# Engineering a nanobody against Oryza tropinone reductase I

Target, tropinone reductase I: MASSGAGRDERWILAGATALVTGGSKGIGRAIVEELVGFGSTVHTCARSEAELSRCQEELTAKGLAVSFSVCDVSVRTDREELVSRVRELFGGKLNILIFTIW

Starting nanobody, numbered sequentially: QVQLAESGGGLVQAGGSLRLSCAASGRTDSLIASGWFRQAPGKERDFVAGISGSTGTTYYADSVKGRFTITRDNYKNTLYLQMDSLKPEDTAVYYCKGMELNPGTRVISEVWGQGTLVTVSS

This is the structural model for those sequences.
Amino acid sequence: MASSGAGRDERWILAGATALVTGGSKGIGRAIVEELVGFGSTVHTCARSEAELSRCQEELTAKGLAVSFSVCDVSVRTDREELVSRVRELFGGKLNILIFTIW
Amino acid sequence: QVQLAESGGGLVQAGGSLRLSCAASGRTDSLIASGWFRQAPGKERDFVAGISGSTGTTYYADSVKGRFTITRDNYKNTLYLQMDSLKPEDTAVYYCKGMELNPGTRVISEVWGQGTLVTVSS
Repeated sequence: MASSGAGRDERWILAGATALVTGGSKGIGRAIVEELVGFGSTVHTCARSEAELSRCQEELTAKGLAVSFSVCDVSVRTDREELVSRVRELFGGKLNILIFTIW
Repeated sequence: QVQLAESGGGLVQAGGSLRLSCAASGRTDSLIASGWFRQAPGKERDFVAGISGSTGTTYYADSVKGRFTITRDNYKNTLYLQMDSLKPEDTAVYYCKGMELNPGTRVISEVWGQGTLVTVSS
């Protein structure tokens, strides 16, 4: 649930939405992932480091947030293709929100 | 329509401190994340620090951990960056960024301020 500002308590804004956030294991990408889940979105994220994803998964599970993960180097075409295929399968062919965090 | 305005930049000697402010106006409750970025001459814009809209969890680039602190005043709708132990390498234009969610359209968009220059001299 969003806690900033009195008029923002619409926690189900994204119910039924599906999202892929690249680079969502840390930094502002991680903040975006947490916010999207908090608004009701199903979220998948990726990063280049399996160790980082494992740490991120542990931290999010401790917060009670369910996020799916995969390892992907988005600069590599075959990785991008595999990521998109996996996300399509995971989301039943539906992806509403796509965020590239290339910073 | 969120608008962001930075202030507090200037010239400071190495080892000194500055506090940057980013005043948000408009539909500020639509920001799901916000943060600070910087662009040194001839370089790309790099992440400095971020804060989540709901939990207030903070994130820092490795180069600034322990020296910079991001905070948010929800009453004033202002994001701050306290910069301590400044180095010449911190010289850059500092930008405030917000990620705005439009609840009706479900569109997420970036909002940037105009930037504030920080110069750190030896």

All structures and outcomes here come from comparing computed models, not from measurement.

## Step 1: Asp29 to Ser, Thr55 to Glu, Lys97 to Glu

Binder Asp29 makes a backbone hydrogen bond to target Arg8, Thr55 grazes target Glu35, and Lys97 rests on target Trp103. Carrying these changes, the binder is predicted to attach far less firmly than the starting design, which remains the baseline. No reliable pose emerges, though repulsion between the new Glu55 and target Glu35 may contribute.

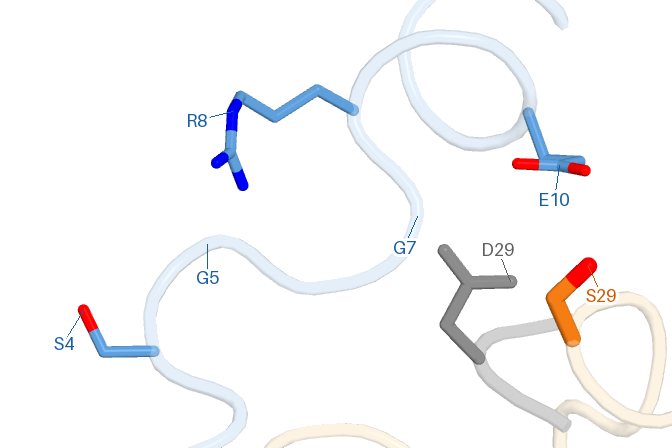
Asp29 to Ser near target Arg8 and Glu10, with the old side chain gray, the new one orange and target residues blue. These views use one predicted model apiece and draw its polar contacts as dashes; the text goes by what most predictions agree on, which may be fewer bonds.

## Step 2: Asp29 to Tyr, Ser54 to Leu

Binder Asp29 and Ser54 hydrogen-bond to target Arg8 and Glu35, respectively. With these changes, the target is expected to find the binder a much looser partner. Its placement is uncertain, but leucine lacks serine's hydroxyl, which could cost bonding to Glu35.

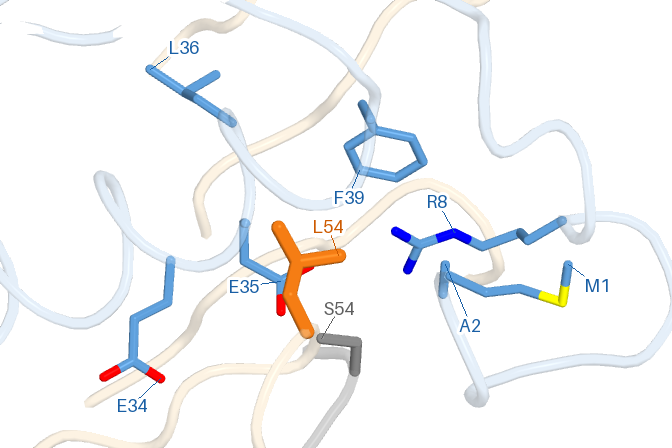
Ser54 to Leu, overlaid on the baseline pose, near target Glu35 and Phe39.

## Step 3: Ser54 to Thr, Tyr59 to Pro

Binder Ser54 bonds to target Glu35, while Tyr59 lies against target Gly27 and Ala31. This variant is modelled to bind far more weakly than the baseline. No dependable contacts are available; proline may distort the binder's backbone.

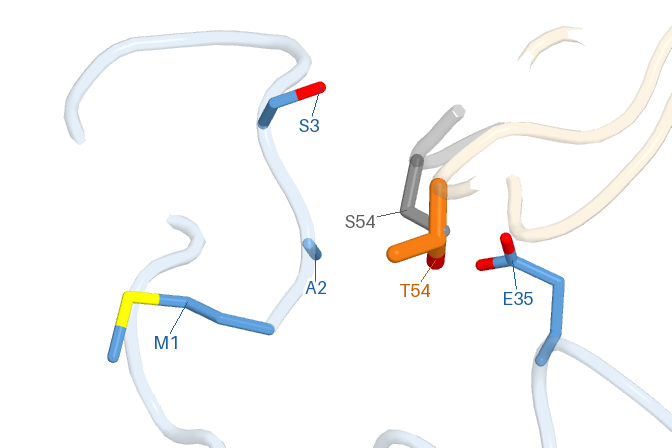
Ser54 to Thr, overlaid on the baseline pose, near target Glu35.

## Step 4: Asp29 to Gln, Ser54 to Tyr, Pro103 to Phe

The original residues meet target Arg8, Glu35 and Ile13, respectively. So altered, the binder is predicted to attach much less firmly. It finds no convincing position, perhaps because the larger side chains crowd the interface.

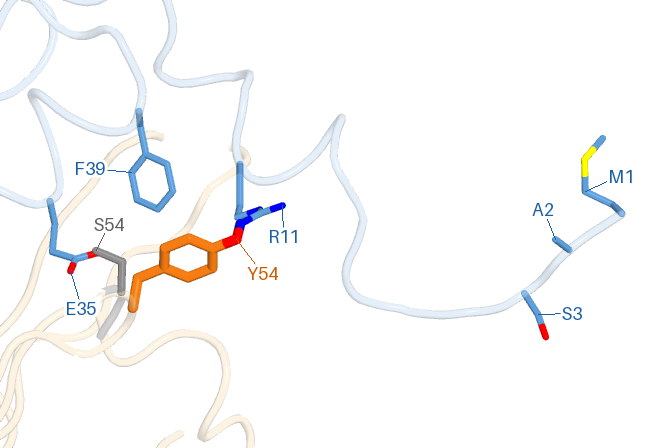
Ser54 to Tyr near target Arg11, Glu35 and Phe39.

## Step 5: Leu31 to Trp, Val107 to Thr

Binder Leu31 only brushes target Arg8, and Val107 has no consistent partner. If these changes are engineered in, the target is expected to find a tighter partner, and both enter the baseline. Trp31 makes no lasting contact, Thr107 grazes target Ile97, and binder Ile108 leaves target Ile99, so the contacts do not explain the gain.

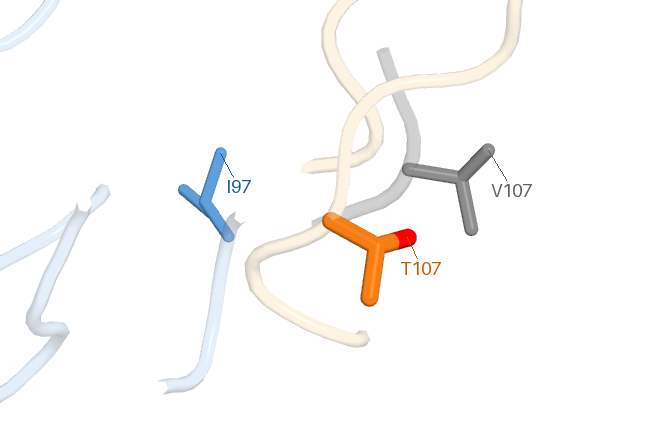
Val107 to Thr beside target Ile97.

## Step 6: Ser52 to Ile, Leu101 to Ile, Arg106 to Lys

Binder Ser52 skims target Ile28 and Ala31; Leu101 covers target Ile13, Leu14 and Phe39; Arg106 touches target Leu14 and bonds to the Ala15 backbone. This variant is computed to bind more strongly and becomes the baseline.

Ile52 now packs against target Ile28, Ala31 and Glu35, and binder Phe47 also reaches Ile28. Ile101 gives up target Leu14, while Lys106 preserves arginine's contacts. Better nonpolar coverage of the target helix plausibly helps, although no change is tested alone.

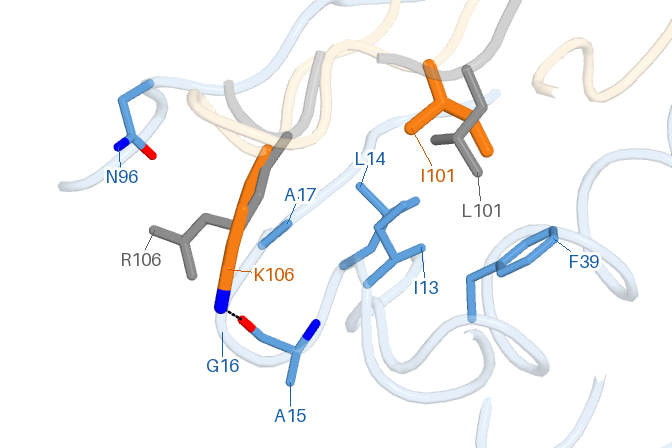
Arg106 to Lys and Leu101 to Ile near target Ile13, Leu14, Ala15 and Phe39.

## Step 7: Ile32 to Leu, Ser34 to Glu, Ser54 to Arg, Ile108 to Val

Binder Ile32 contacts target Glu35 and Leu36, Ser34 grazes target Trp103, Ser54 bonds to Glu35, and Ile108 meets Leu36. Carrying all four changes, the binder is predicted to attach more firmly, making this the baseline.

Arg54 lies along target Glu35 and forms a salt bridge with it, while Val108 settles on target Ile97. Leu32 and Glu34 keep their predecessors' contacts. Pairing opposite charges is a likely benefit, but its share cannot be separated.

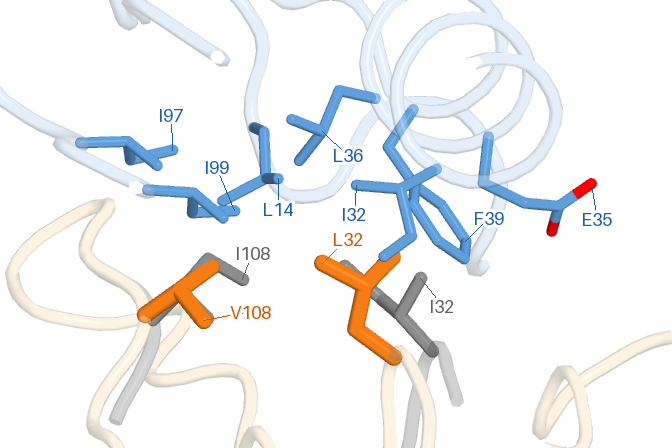
Ile32 to Leu and Ile108 to Val near target Glu35, Leu36 and Ile97.

## Step 8: Gly50 to Leu, Tyr59 to Gly, Ile101 to Leu, Val108 to Ala

Binder Gly50 skims target Ile28, and Tyr59 covers target Gly27, Ile28 and Ala31. Ile101 meets target Ile13, Leu14 and Phe39; Val108 touches target Ile97. The target is expected to find this variant a far looser partner. Leu50 reaches target Ile28 and Trp103, but Gly59 scarcely meets the helix and binder Ile52 loses Ile28, suggesting that the added bulk cannot replace the lost packing.

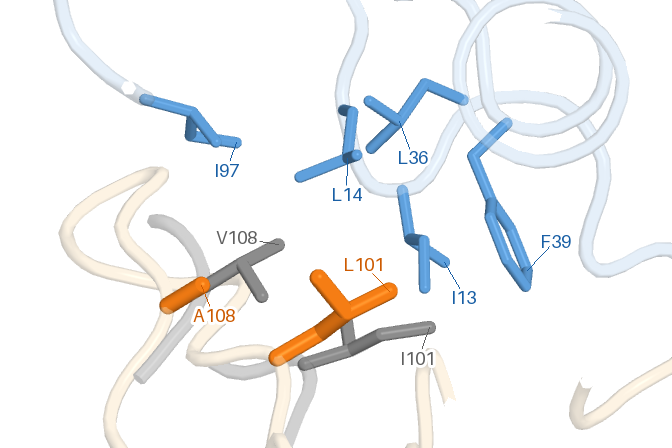
Ile101 to Leu and Val108 to Ala near target Leu14, Phe39 and Ile97.

## Step 9: Arg54 to Ile, Pro103 to Asn

Binder Arg54 pairs with target Glu35, and Pro103 rests on target Ile13. Modelled binding is far weaker than the baseline's. Ile54 contacts target Phe39 instead, while Asn103 retains Ile13. Losing the salt bridge, proline's rigidity or both may be responsible.

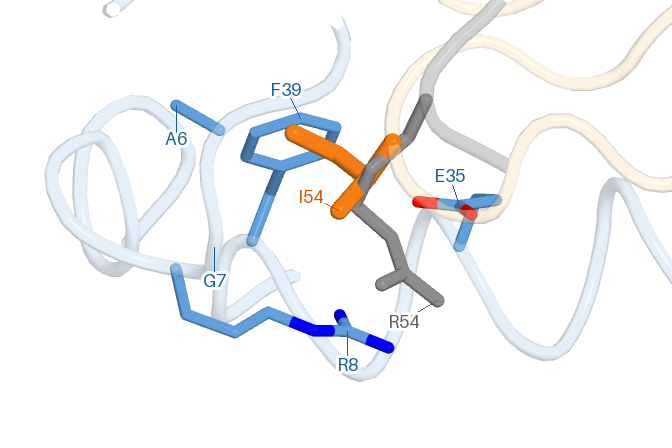
Arg54 to Ile near target Glu35 and Phe39.

## Step 10: Tyr59 to Arg, Ile101 to Phe

Binder Tyr59 covers the helix around target Ile28, and Ile101 spans target Ile13, Leu14 and Phe39. With both replaced, the binder is predicted to attach far less firmly. Without a trustworthy pose, an ill-placed charge or an oversized ring remains only a possible cause.

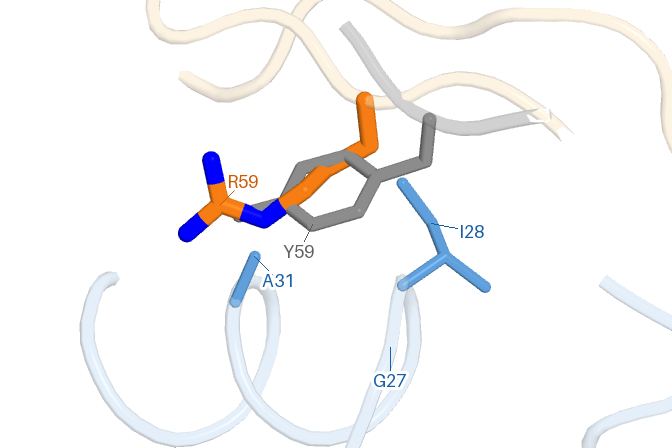
Tyr59 to Arg near target Gly27, Ile28 and Ala31.

## Step 11: Ile51 to Val, Ile52 to Ala

Binder Ile51 brushes target Ile28, whereas Ile52 presses against target Ile28, Ala31 and Glu35. Shortening both is expected to give the target a much looser partner. Val51 still brushes Ile28, but Ala52 keeps only Glu35, and binder Arg54 loses its salt bridge. Ile52 may therefore both cover the helix and help position its neighbour.

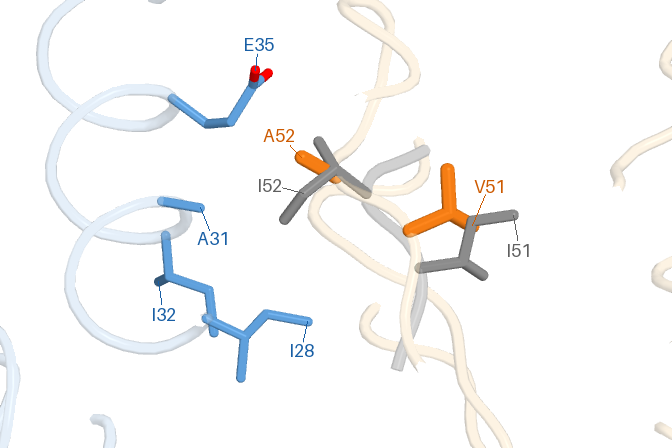
Ile52 to Ala and Ile51 to Val near target Ile28, Ala31 and Glu35.

## Step 12: Gly50 to Ser, Arg54 to Asn

Binder Gly50 lightly touches target Ile28, and Arg54 pairs with target Glu35. This variant is computed to bind more weakly than the baseline. Ser50 meets target Trp103, Asn54 makes a backbone hydrogen bond to Glu35, and binder Ile52 loses Ile28. The neutral bond probably cannot make up for the lost charge pair and packing.

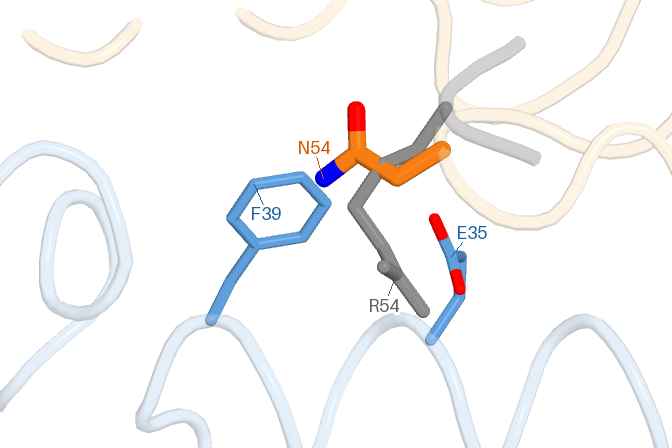
Arg54 to Asn near target Glu35 and Phe39.

## Step 13: Trp31 to Leu, Glu34 to Met, Thr55 to Lys, Met99 to Leu

Binder Trp31 lacks a stable contact, Glu34 grazes target Trp103, Thr55 grazes target Glu35, and Met99 lies against target Ile99 and Trp103. Carrying these changes, the binder is predicted to attach less firmly. Leu99 trades target Ile99 for Ile32, and the other new residues make little or no contact. The unchanged binder Arg54 loses its salt bridge, which suggests an indirect cost.

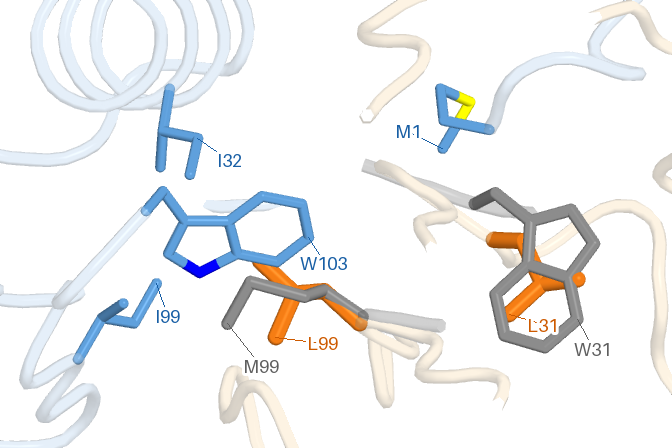
Met99 to Leu and Trp31 to Leu with target Met1, Ile32, Ile99 and Trp103.

## Step 14: Ala33 to Gln, Arg54 to Gly

Binder Ala33 sits against target Ile32 and Trp103, while Arg54 engages target Glu35. With these changes, the target is expected to find a looser partner. Gln33 touches target Ile28 and Ile32, and Gly54 offers Glu35 only a backbone hydrogen bond. The missing salt bridge and reduced packing around Trp103 may both matter.

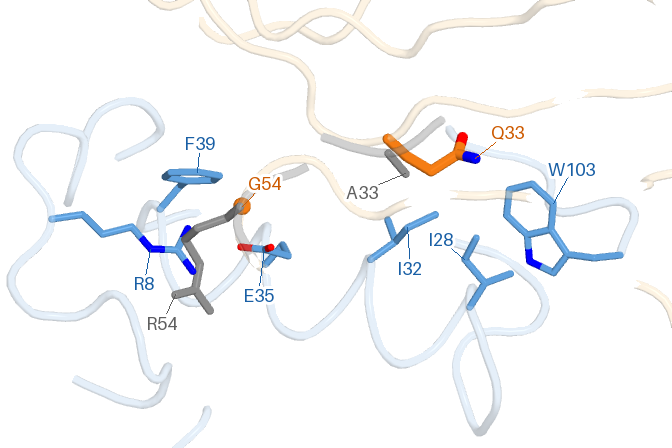
Ala33 to Gln and Arg54 to Gly near target Ile28, Ile32, Glu35 and Trp103.

## Step 15: Leu32 to Asn, Ile52 to Asn, Tyr59 to Trp, Lys106 to Ala

Binder Leu32, Ile52 and Tyr59 line the target helix, and Lys106 holds target Leu14 and Ala15. This variant is modelled to bind far more weakly. Its pose is unresolved, but polar asparagines probably suit the largely nonpolar helix face poorly.

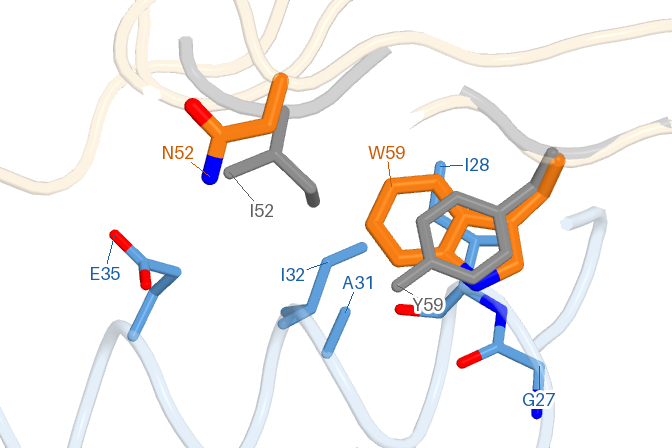
Tyr59 to Trp and Ile52 to Asn, overlaid on the baseline pose, near target Ile28, Ala31 and Glu35.

## Step 16: Arg54 to Gln, Tyr59 to Asp, Ile101 to Val

Binder Arg54 pairs with target Glu35; Tyr59 covers target Gly27, Ile28 and Ala31; Ile101 meets target Ile13, Leu14 and Phe39. So changed, the binder is predicted to attach less firmly. Val101 keeps the same partners, Asp59 retains only Ile28, and Gln54 contacts target Arg11 and Glu35 without a salt bridge. New contacts elsewhere apparently fail to compensate.

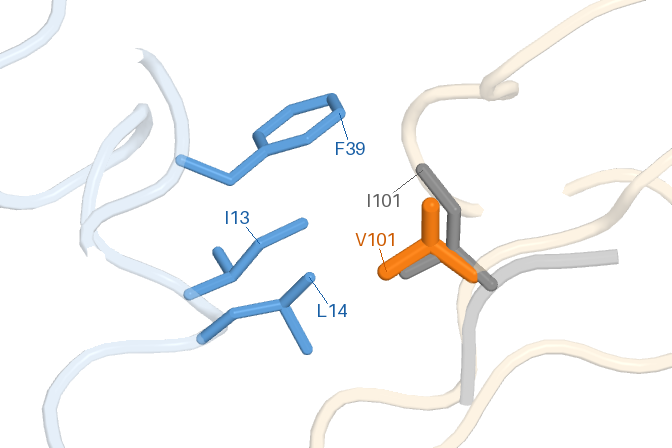
Ile101 to Val near target Ile13, Leu14 and Phe39.

## Step 17: Gly35 to Val, Ile101 to Asn

Binder Gly35 hardly reaches target Trp103, while Ile101 touches target Ile13, Leu14 and Phe39. If both changes are engineered in, the target is expected to find a tighter partner, and both are kept.

Val35 packs against Trp103 as binder Phe37 and Met99 leave it, and Met99 gains target Ile32. Asn101 retains only Ile13. Filling the space beside the tryptophan may outweigh the lost contacts, though neither change is isolated.

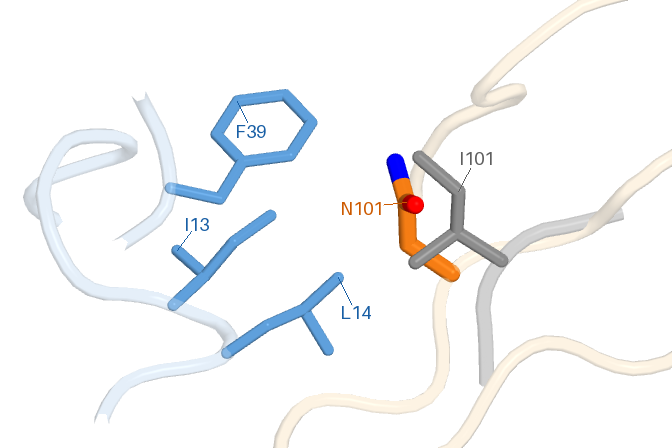
Ile101 to Asn near target Ile13, Leu14 and Phe39.

## The resulting design and what the target favors

The best design combines steps 5, 6, 7 and 17 and is predicted to bind far more strongly than the start.

Its sequence: QVQLAESGGGLVQAGGSLRLSCAASGRTDSWLAEVWFRQAPGKERDFVAGIIGRTGTTYYADSVKGRFTITRDNYKNTLYLQMDSLKPEDTAVYYCKGMENNPGTKTVSEVWGQGTLVTVSS

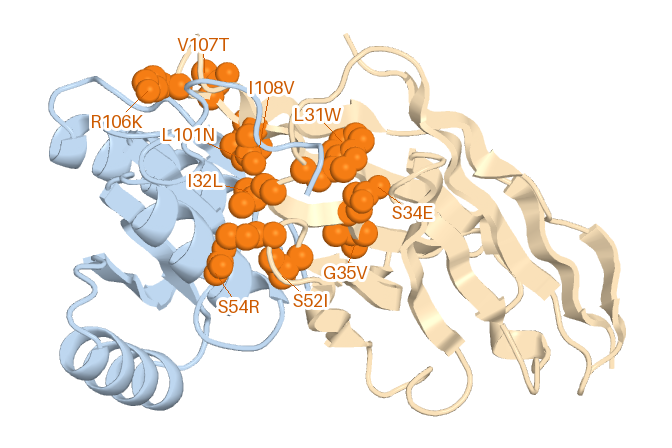
The whole complex, with the target pale blue, the binder pale orange and side chains that differ from the start as orange spheres.

The predictions favor nonpolar coverage of the target helix from Ile28 to Phe39, supplied by aliphatic Leu32 and Ile52, small Ala33 and aromatic Phe47 and Tyr59 on the binder. They also favor a positive charge, binder Arg54, opposite target Glu35. Nearby, compact binder Val35 and Val108 suit target Trp103 and Ile97, while binder Pro103 and Lys106 hold the target's Ile13 loop through packing and a backbone hydrogen bond. Binder position 101 tolerates polar asparagine.

The predictions disfavor neutralizing binder Arg54, making Ile52 small or polar, and replacing Tyr59. Because every step combines changes, these preferences are inferences from recurring patterns.